Side-chain swaps in an antibody Fv against CyaY

The target was the iron-sulfur cluster assembly protein CyaY from Photobacterium profundum.

Target sequence: MMNDTEFHKLVDHALMIIEEGIDESGADIESETTGNVLTLEFENRSQIVINRQEPLHELWLASKSGGYHFKYNNGEWHCTRSGEEFFALVKRECSVHAGETVDWS

Starting Fv, with the heavy and light chains each numbered sequentially: VH: QVQLQESGPGLVKPSQTLSLTCSFSGFSLSTPGVGMGWIRQPSGKGLEWLAHITYDGDIYYNPSLKSRLTISKDTSKNQVSLKITSVTAADTAVYFCARLLDSTESFDSWGQGTLVTVSS VL: DIQMTQSTSSLSASVGDRVTITCRASQSIAFLLNWYQQKPGKAVKLLIYWADTLESGVPSRFSGSGSGTDYTLTISSLQQEDFATYFCQQSLSESATFGQGTKLEIK

Predicted starting complex, target first:
């Protein structure tokens, strides 16, 4: 069973991957972390919000195209509703909001 | 044609356990992304979220009340229940159940509410 | 804990008026703000989710705006059936919190 300290470290790492990936991609996406919340803002002013929920050790992602919850299992974050992998979903959402392919390694 | 209906005891004596049931139709609580929550409103006051339970069984409680709350579901009966232990006059309120949607993070359908009065 | 404040508890208006109700969050909630309408003895009704998206079946005279900490609900031409209490609610946290409500009354 994951404790809260492990949860926050895993989330911090995931958010770091996103921030570095966005910089690497060259897309015009502004990122800001306030407290535990990462907000991505696009040229068209749309937003993606990534938050964490400590009681159940979940990542949350919300944008106008949908809301998604993720649980950590076997080294990956997966959507509780669809099973979709977190970074794949983030890249897809970023690409939609940016109007161009957003990808990183 | 989503419908939700609360039922409860009407009157509960102090120190007793308050039990509420929400019966619903027009959707299934086994549907991914669906949850059910309880919200209460004391007379002339605002809304206070109490708890919710999701299709996959995750449970969230209001931290200030967590030690007294138990939420459960019976998916086959289309029911969600809430228990509040050790009630006092402060628990007198109209109690609502409401459907919570994961995709919009909103309570999109509510019951009409049921009044519970805590009085000796 | 995210506190939601509706600074006006009661507001008087006439049919046909444009009405604006405000809501402030104690911290940024990005756009994760919902509006509800309550009439005595009736089920609470979701009007707007995520700041500005109108729920299905809600009349187009209702609109929402805002981001960050400050949000508004606007009724462009008040109708008799719009006299009710309006609540905002943040959905950034699983621990949902509501504003204390703004009661809209007939002038």
């Amino acid at each position: 069973m994951m404790n809260d300290t492990e949860f926050h470290k895993l989330v911090d790492h995931a958010l770091m991957i996103i921030e570095e990936g966005i910089d690497e991609s060259g897309a015009d996406i502004e990122s800001e972390t306030t407290g535990n919340v990462l907000t991505l803002e696009f040229e068209n002013r749309s937003q993606i919000v990534i938050n964490r929920q400590e009681p159940l050790h979940e990542l949350w992602l919300a944008s106008k195209s949908g809301g998604y919850h993720f649980k950590y299992n076997n080294g990956e974050w997966h959507c509780t509703r669809s099973g979709e992998e977190f970074f794949a979903l983030v890249k897809r959402e970023c690409s939609v909001h940016a109007g161009e392919t957003v990808d990183w390694s | 044609q989503v419908q939700l209906q609360e039922s409860g005891p009407g009157l509960v004596k102090p120190s007793q356990t308050l039990s509420l049931t929400c019966s619903f139709s027009g959707f299934s609580l086994s549907t991914p992304g669906v949850g059910m929550g309880w919200i209460r409103q004391p007379s002339g006051k605002g809304l206070e979220w109490l708890a919710h339970i999701t299709y996959d069984g995750d449970i969230y409680y209001n931290p200030s009340l967590k030690s007294r709350l138990t939420i459960s579901k019976d998916t086959s009966k289309n029911q969600v229940s809430l228990k509040i232990t050790s009630v006092t006059a402060a628990d007198t309120a109209v109690y609502f159940c409401a459907r919570l949607l994961d995709s919009t993070e909103s309570f999109d359908s509510w019951g009409q509410g049921t009044l519970v009065t805590v009085s000796s | 804990d995210i506190q939601m404040t509706q600074s006006t508890s009661s507001l008087s208006a006439s049919v046909g008026d444009r009405v604006t109700i405000t809501c402030r969050a104690s911290q940024s909630i990005a756009f994760l703000l919902n509006w509800y309408q309550q009439k005595p003895g009736k089920a609470v009704k979701l009007l707007i989710y995520w700041a500005d998206t109108l729920e299905s079946g809600v009349p187009s005279r209702f609109s929402g705006s805002g981001s960050g900490t400050d949000y508004t609900l606007t009724i462009s031409s008040l109708q008799q059936e719009d006299f009710a209490t309006y609540f905002c609610q943040q959905s950034l946290s699983e621990s949902a919190t509501f504003g204390q409500g703004t009661k809209l009354e007939i002038k």

Nothing here was measured, and every structure and outcome is a computed prediction.

The first trial changed light alanine 30 to tyrosine in CDR-L1. The alanine had only grazed the target's Gln47 and Val49. Predicted binding became far stronger, and this variant became the working design. Tyr30 lay against Val37, Thr39 and Val49 on the target's strands, so the ring probably covered a largely nonpolar patch that a methyl group was too short to reach.

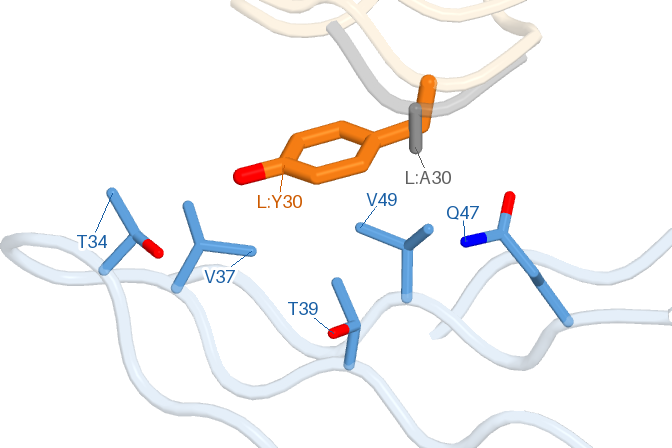
Light alanine 30 to tyrosine, with the old side chain in gray, the new one in orange, and target residues including Val37, Thr39 and Val49 in blue. Each close-up shows one of several predicted models, with close polar atoms joined by dashes; the discussion ignores those that don't recur across predictions.

Trial 2 swapped heavy aspartate 102 to glutamine in CDR-H3. The aspartate had rested on target His69 and formed a salt bridge with target Arg81. Predicted affinity stayed about the same, and the aspartate was kept. Glutamine held on to His69 but gave up the salt bridge, while heavy Glu105 gained a hydrogen bond to target Trp60. Either the charge pair was worth little or new contacts made up for it.

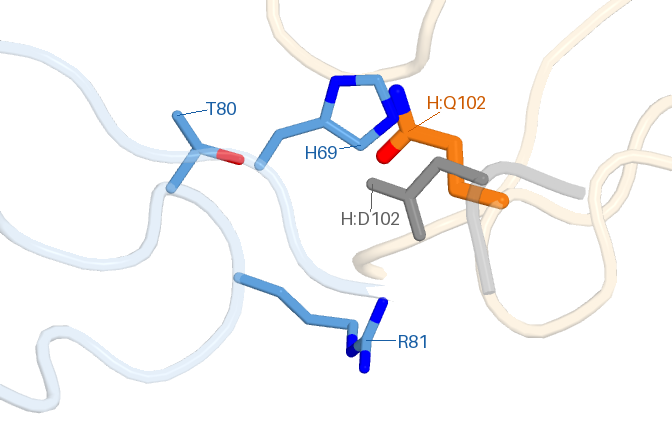
Heavy aspartate 102 to glutamine, beside target His69, Thr80 and Arg81.

Trial 3 combined heavy proline 32 to serine in CDR-H1 with light glutamate 55 to histidine in CDR-L2. The proline had leaned on target Arg81, while the glutamate had no lasting contact with CyaY. The modelled interface neither improved nor deteriorated, and neither swap was adopted. Heavy Ser32 hydrogen-bonded to the backbone of Arg81, perhaps an even trade for the proline's packing, and light His55 remained unengaged.

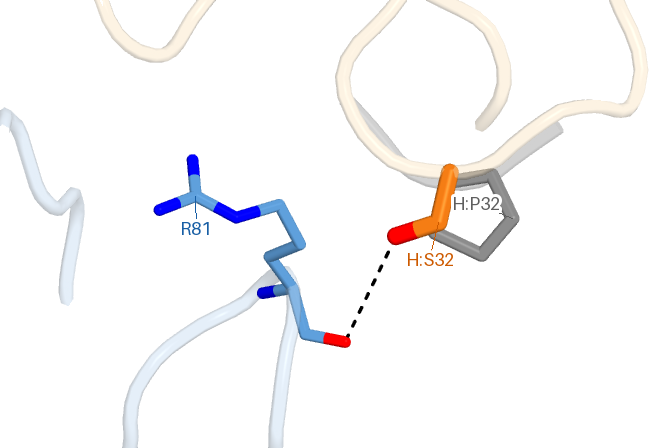
Heavy proline 32 to serine, next to target Arg81.

Trial 4 took light serine 91 to alanine in CDR-L3, where the serine had just brushed target Trp60. There was no appreciable predicted gain or loss, so the working design stood. Alanine made the same marginal contact, which suggested that the hydroxyl had contributed little.

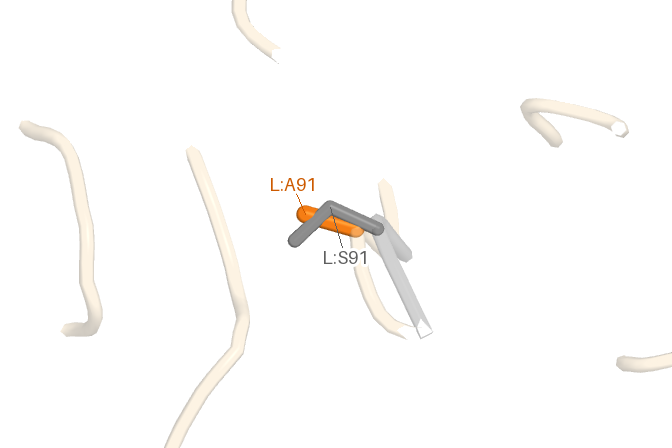
Light serine 91 to alanine, with no target residue near enough to be drawn.

Trial 5 paired light serine 91 to alanine with light glutamate 94 to isoleucine in the same loop. The serine had skimmed target Trp60, and the glutamate had lain against target Gln53. Predicted affinity increased slightly, and both swaps entered the working design. Ile94 kept the Gln53 contact and reached Pro55 and Leu56 in a target helix, natural partners for a nonpolar side chain. Since the alanine alone had made no difference, the small gain probably depended on the swap at position 94.

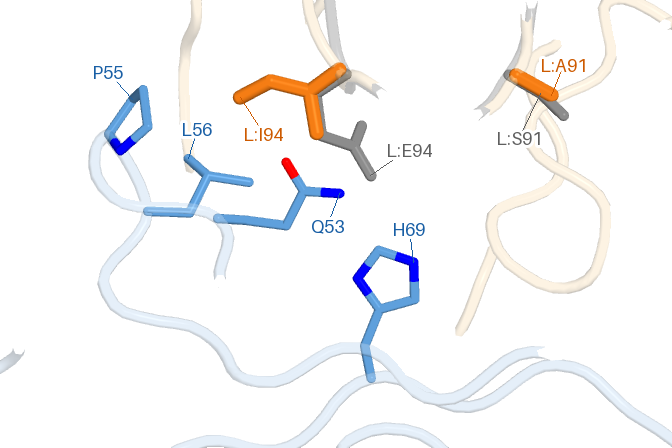
Light glutamate 94 to isoleucine and serine 91 to alanine, with target Gln53, Pro55, Leu56 and His69.

Two aromatic residues were replaced in trial 6: light phenylalanine 31 to isoleucine in CDR-L1 and light tryptophan 50 to threonine in CDR-L2. The phenylalanine had touched target Val49, Ala62, Ser63 and Lys64. The tryptophan had covered target Ala62, Ser63 and Gly66, with a backbone hydrogen bond to Lys64. Predicted binding was essentially unchanged, and both rings stayed. Each smaller residue touched only Lys64. New hydrogen bonds from heavy Tyr55 and Ser103 to the target backbone may have compensated, but the contacts did not clearly explain why so much packing was dispensable.

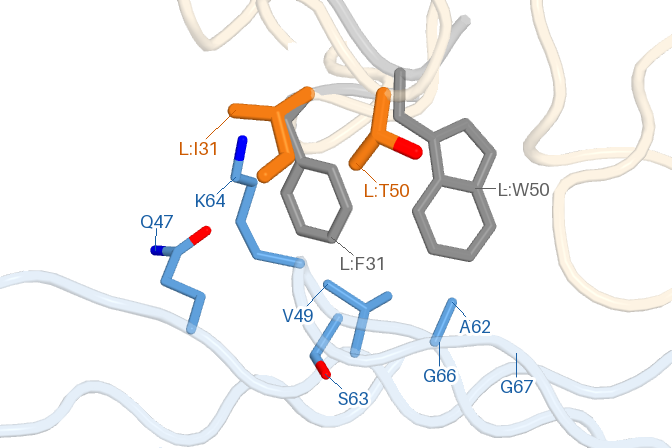
Light tryptophan 50 to threonine and phenylalanine 31 to isoleucine, near target Val49, Ala62, Ser63, Lys64 and Gly66.

Trial 7 changed heavy tyrosine 60 to valine in CDR-H2, where the ring had sat against target Pro55. The swap was predicted to stabilize the complex and was carried forward. Val60 touched both Pro55 and Leu56 of the target. Heavy Tyr55 also gained a hydrogen bond to target Thr80, and heavy Ser103 formed one with target Gly67, backbone to backbone. The compact valine probably suited the nonpolar helix surface better and let nearby loops settle.

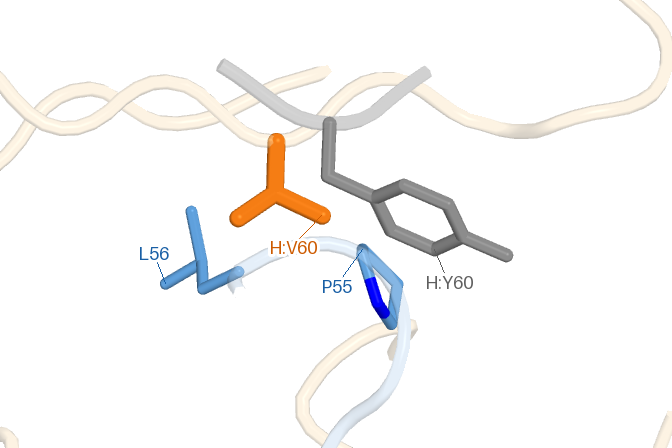
Heavy tyrosine 60 to valine, beside target Pro55 and Leu56.

Trial 8 brought together heavy serine 103 to asparagine in CDR-H3 and light alanine 91 to tryptophan. The serine had made that backbone bond to target Gly67, and the alanine had scarcely met target Trp60. Predicted affinity hardly moved, and the pair was set aside. Asn103 preserved the bond, which needed no side-chain atoms, while Trp91 made only glancing contact with the target despite its bulk.

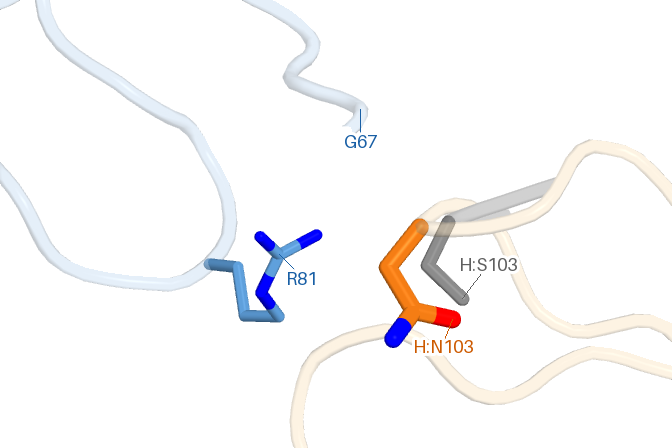
Heavy serine 103 to asparagine, with target Gly67 and Arg81.

In trial 9 the swaps were heavy glutamate 105 to aspartate in CDR-H3 and light isoleucine 94 to tryptophan. The glutamate had rested on target Trp60 and hydrogen-bonded to target His69, while the isoleucine had spanned target Gln53, Pro55 and Leu56. The modelled interface deteriorated slightly, so both were dropped. Asp105 kept its partners and added a hydrogen bond to Trp60, but Trp94 lost Leu56, and heavy Val60 lost Pro55. A poorer fit around the helix was plausible, though neither swap could be blamed separately.

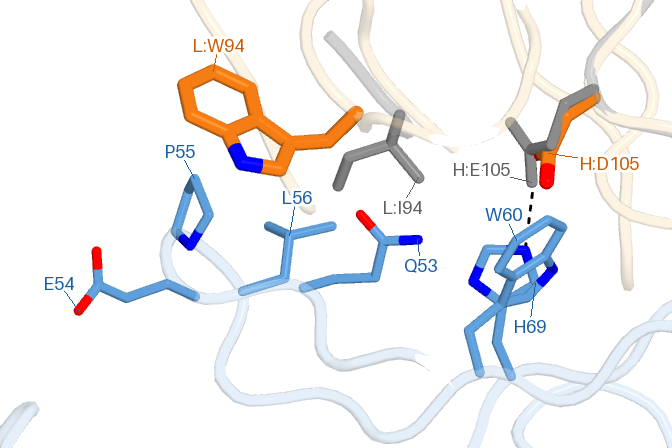
Light isoleucine 94 to tryptophan and heavy glutamate 105 to aspartate, among target Gln53, Pro55, Leu56, Trp60 and His69.

Trial 10 swapped light tyrosine 30 to phenylalanine, removing the hydroxyl from the ring that lay over target Val37, Thr39 and Val49. Predicted binding was about as strong as before, and tyrosine remained. Phenylalanine covered the same residues, supporting the idea that the ring supplied the benefit at this position.

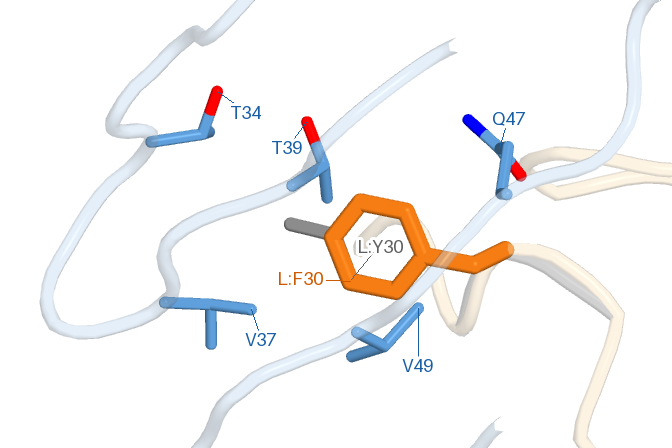
Light tyrosine 30 to phenylalanine, near target Val37, Thr39 and Val49.

Trial 11 changed heavy proline 32 to glutamine. In the working design, the proline made only faint contact with target Arg81. The swap was predicted neither to stabilize nor to destabilize the complex and was not retained. Glutamine lay more fully against Arg81, but heavy Tyr55 lost a hydrogen bond to target Thr80, possibly cancelling any benefit.

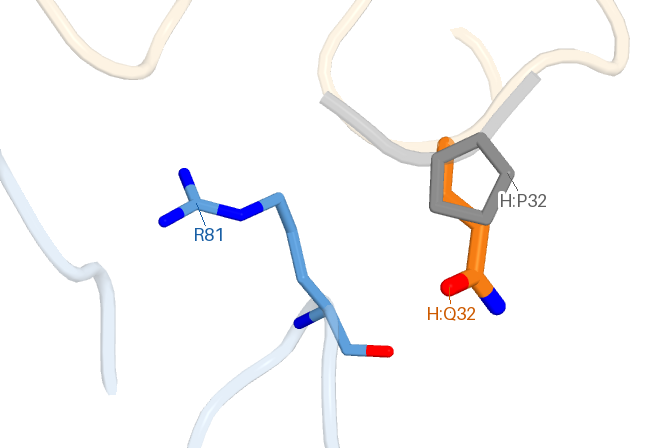
Heavy proline 32 to glutamine, alongside target Arg81.

One residue along in CDR-H1, trial 12 took heavy glycine 33 to aspartate. The glycine had been only just in contact with target Arg81. Predicted affinity held level, and glycine stayed. Despite its opposite charge, Asp33 engaged the arginine no further, and heavy Asp102 lost its salt bridge to it. Placing an acid near a base was evidently not enough to pair them.

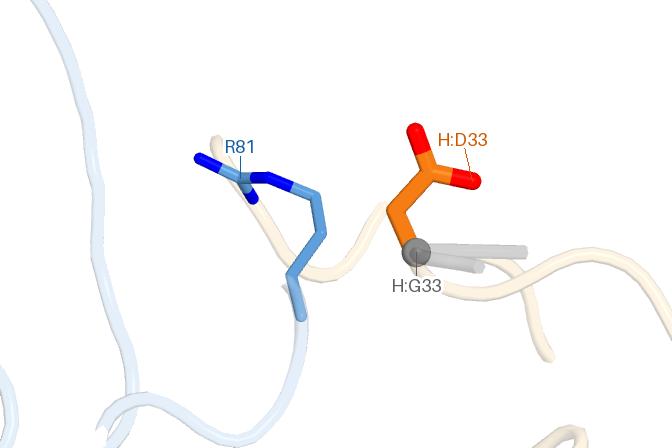
Heavy glycine 33 to aspartate, shown with target Arg81.

Trial 13 swapped light isoleucine 94 to aspartate, replacing the side chain that touched target Gln53, Pro55 and Leu56. No clear predicted gain or loss followed, and the working design kept isoleucine. Aspartate retained the packing and a backbone hydrogen bond at Gln53 but left both helix residues. Nonpolar contact from this position therefore seemed a minor benefit at most, and could not fully explain trial 5.

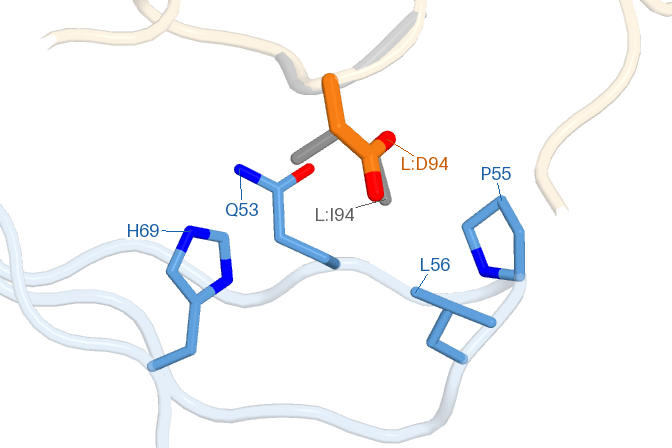
Light isoleucine 94 to aspartate, near target Gln53, Pro55 and Leu56.

Trial 14 changed light leucine 32 to valine in CDR-L1, where the leucine had pressed against target Trp60. The modelled interface fared about the same, and leucine was retained. Valine still reached Trp60, so a shorter aliphatic side chain appeared sufficient.

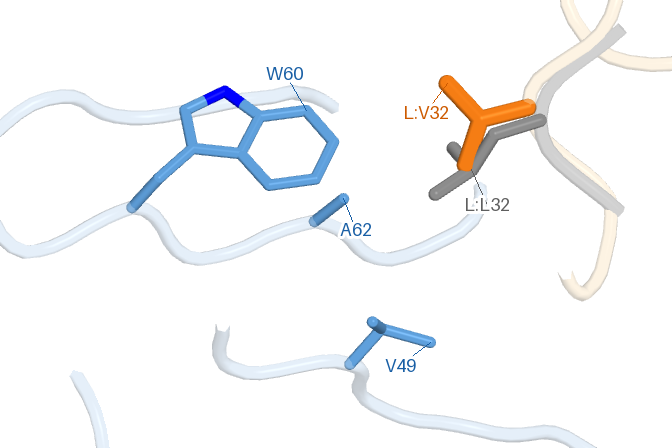
Light leucine 32 to valine, with target Val49, Trp60 and Ala62.

Trial 15 swapped light leucine 32 to tyrosine, again replacing the side chain that rested on target Trp60. Predicted binding was weaker, and the swap was rejected. Tyr32 lay against target Val49 and Ala62 instead of Trp60, and light Leu92 lost its packing against target Asn51. The ring was probably too bulky for a space that accepted leucine or valine, and a new salt bridge from light Asp52 to target Lys64 did not offset the cost.

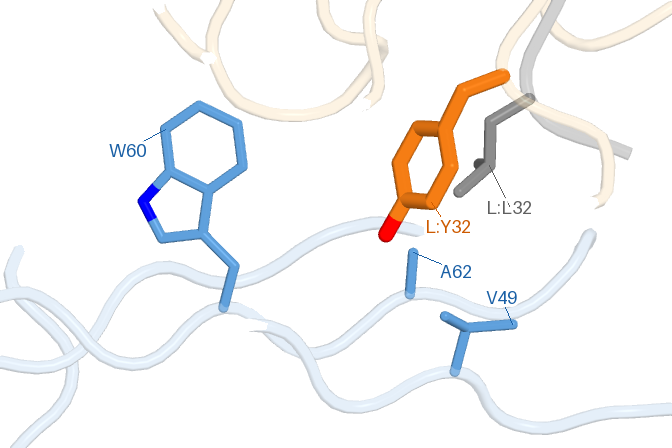
Light leucine 32 to tyrosine, with target Val49, Trp60 and Ala62.

The best design overall was the working design from trial 7, carrying light Tyr30, Ala91 and Ile94 together with heavy Val60. Its predicted binding was far stronger than that of the starting Fv, and its interface was modelled with confidence.

Final sequence: VH: QVQLQESGPGLVKPSQTLSLTCSFSGFSLSTPGVGMGWIRQPSGKGLEWLAHITYDGDIVYNPSLKSRLTISKDTSKNQVSLKITSVTAADTAVYFCARLLDSTESFDSWGQGTLVTVSS VL: DIQMTQSTSSLSASVGDRVTITCRASQSIYFLLNWYQQKPGKAVKLLIYWADTLESGVPSRFSGSGSGTDYTLTISSLQQEDFATYFCQQALSISATFGQGTKLEIK

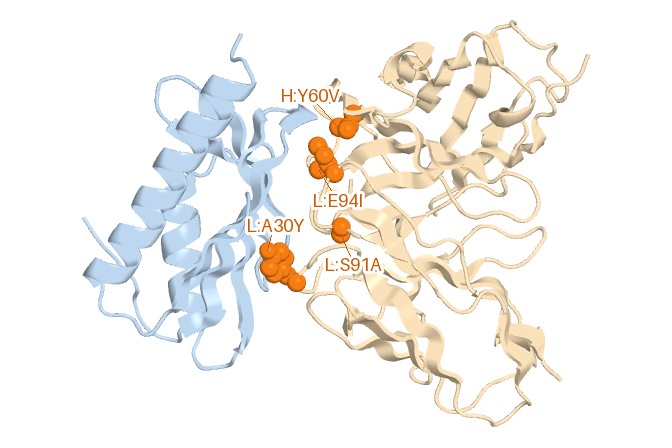
The whole final complex, with CyaY in pale blue, the Fv in pale orange, and side chains that differ from the start as orange spheres.

Above all, the predictions favored an aromatic ring at light position 30, either tyrosine or phenylalanine, over target Val37, Thr39 and Val49. Next came a compact nonpolar residue at heavy position 60, against target Pro55 and Leu56. Isoleucine at light position 94 reached the same helix for a slight advantage at most, and light position 32 was best served by leucine or valine against target Trp60.

The favored model also held polar links from heavy Tyr55 to target Thr80 and Arg81, heavy Asp58 to target Lys71, and heavy Glu105 to target His69, although no trial isolated their worth. Heavy positions 32, 33, 102 and 103 and light positions 31, 50 and 91 tolerated the swaps tried, some only in pairs. The predictions argued against leaving the strand patch uncovered, against tyrosine at heavy position 60 or light position 32, and more mildly against combining light Trp94 with heavy Asp105.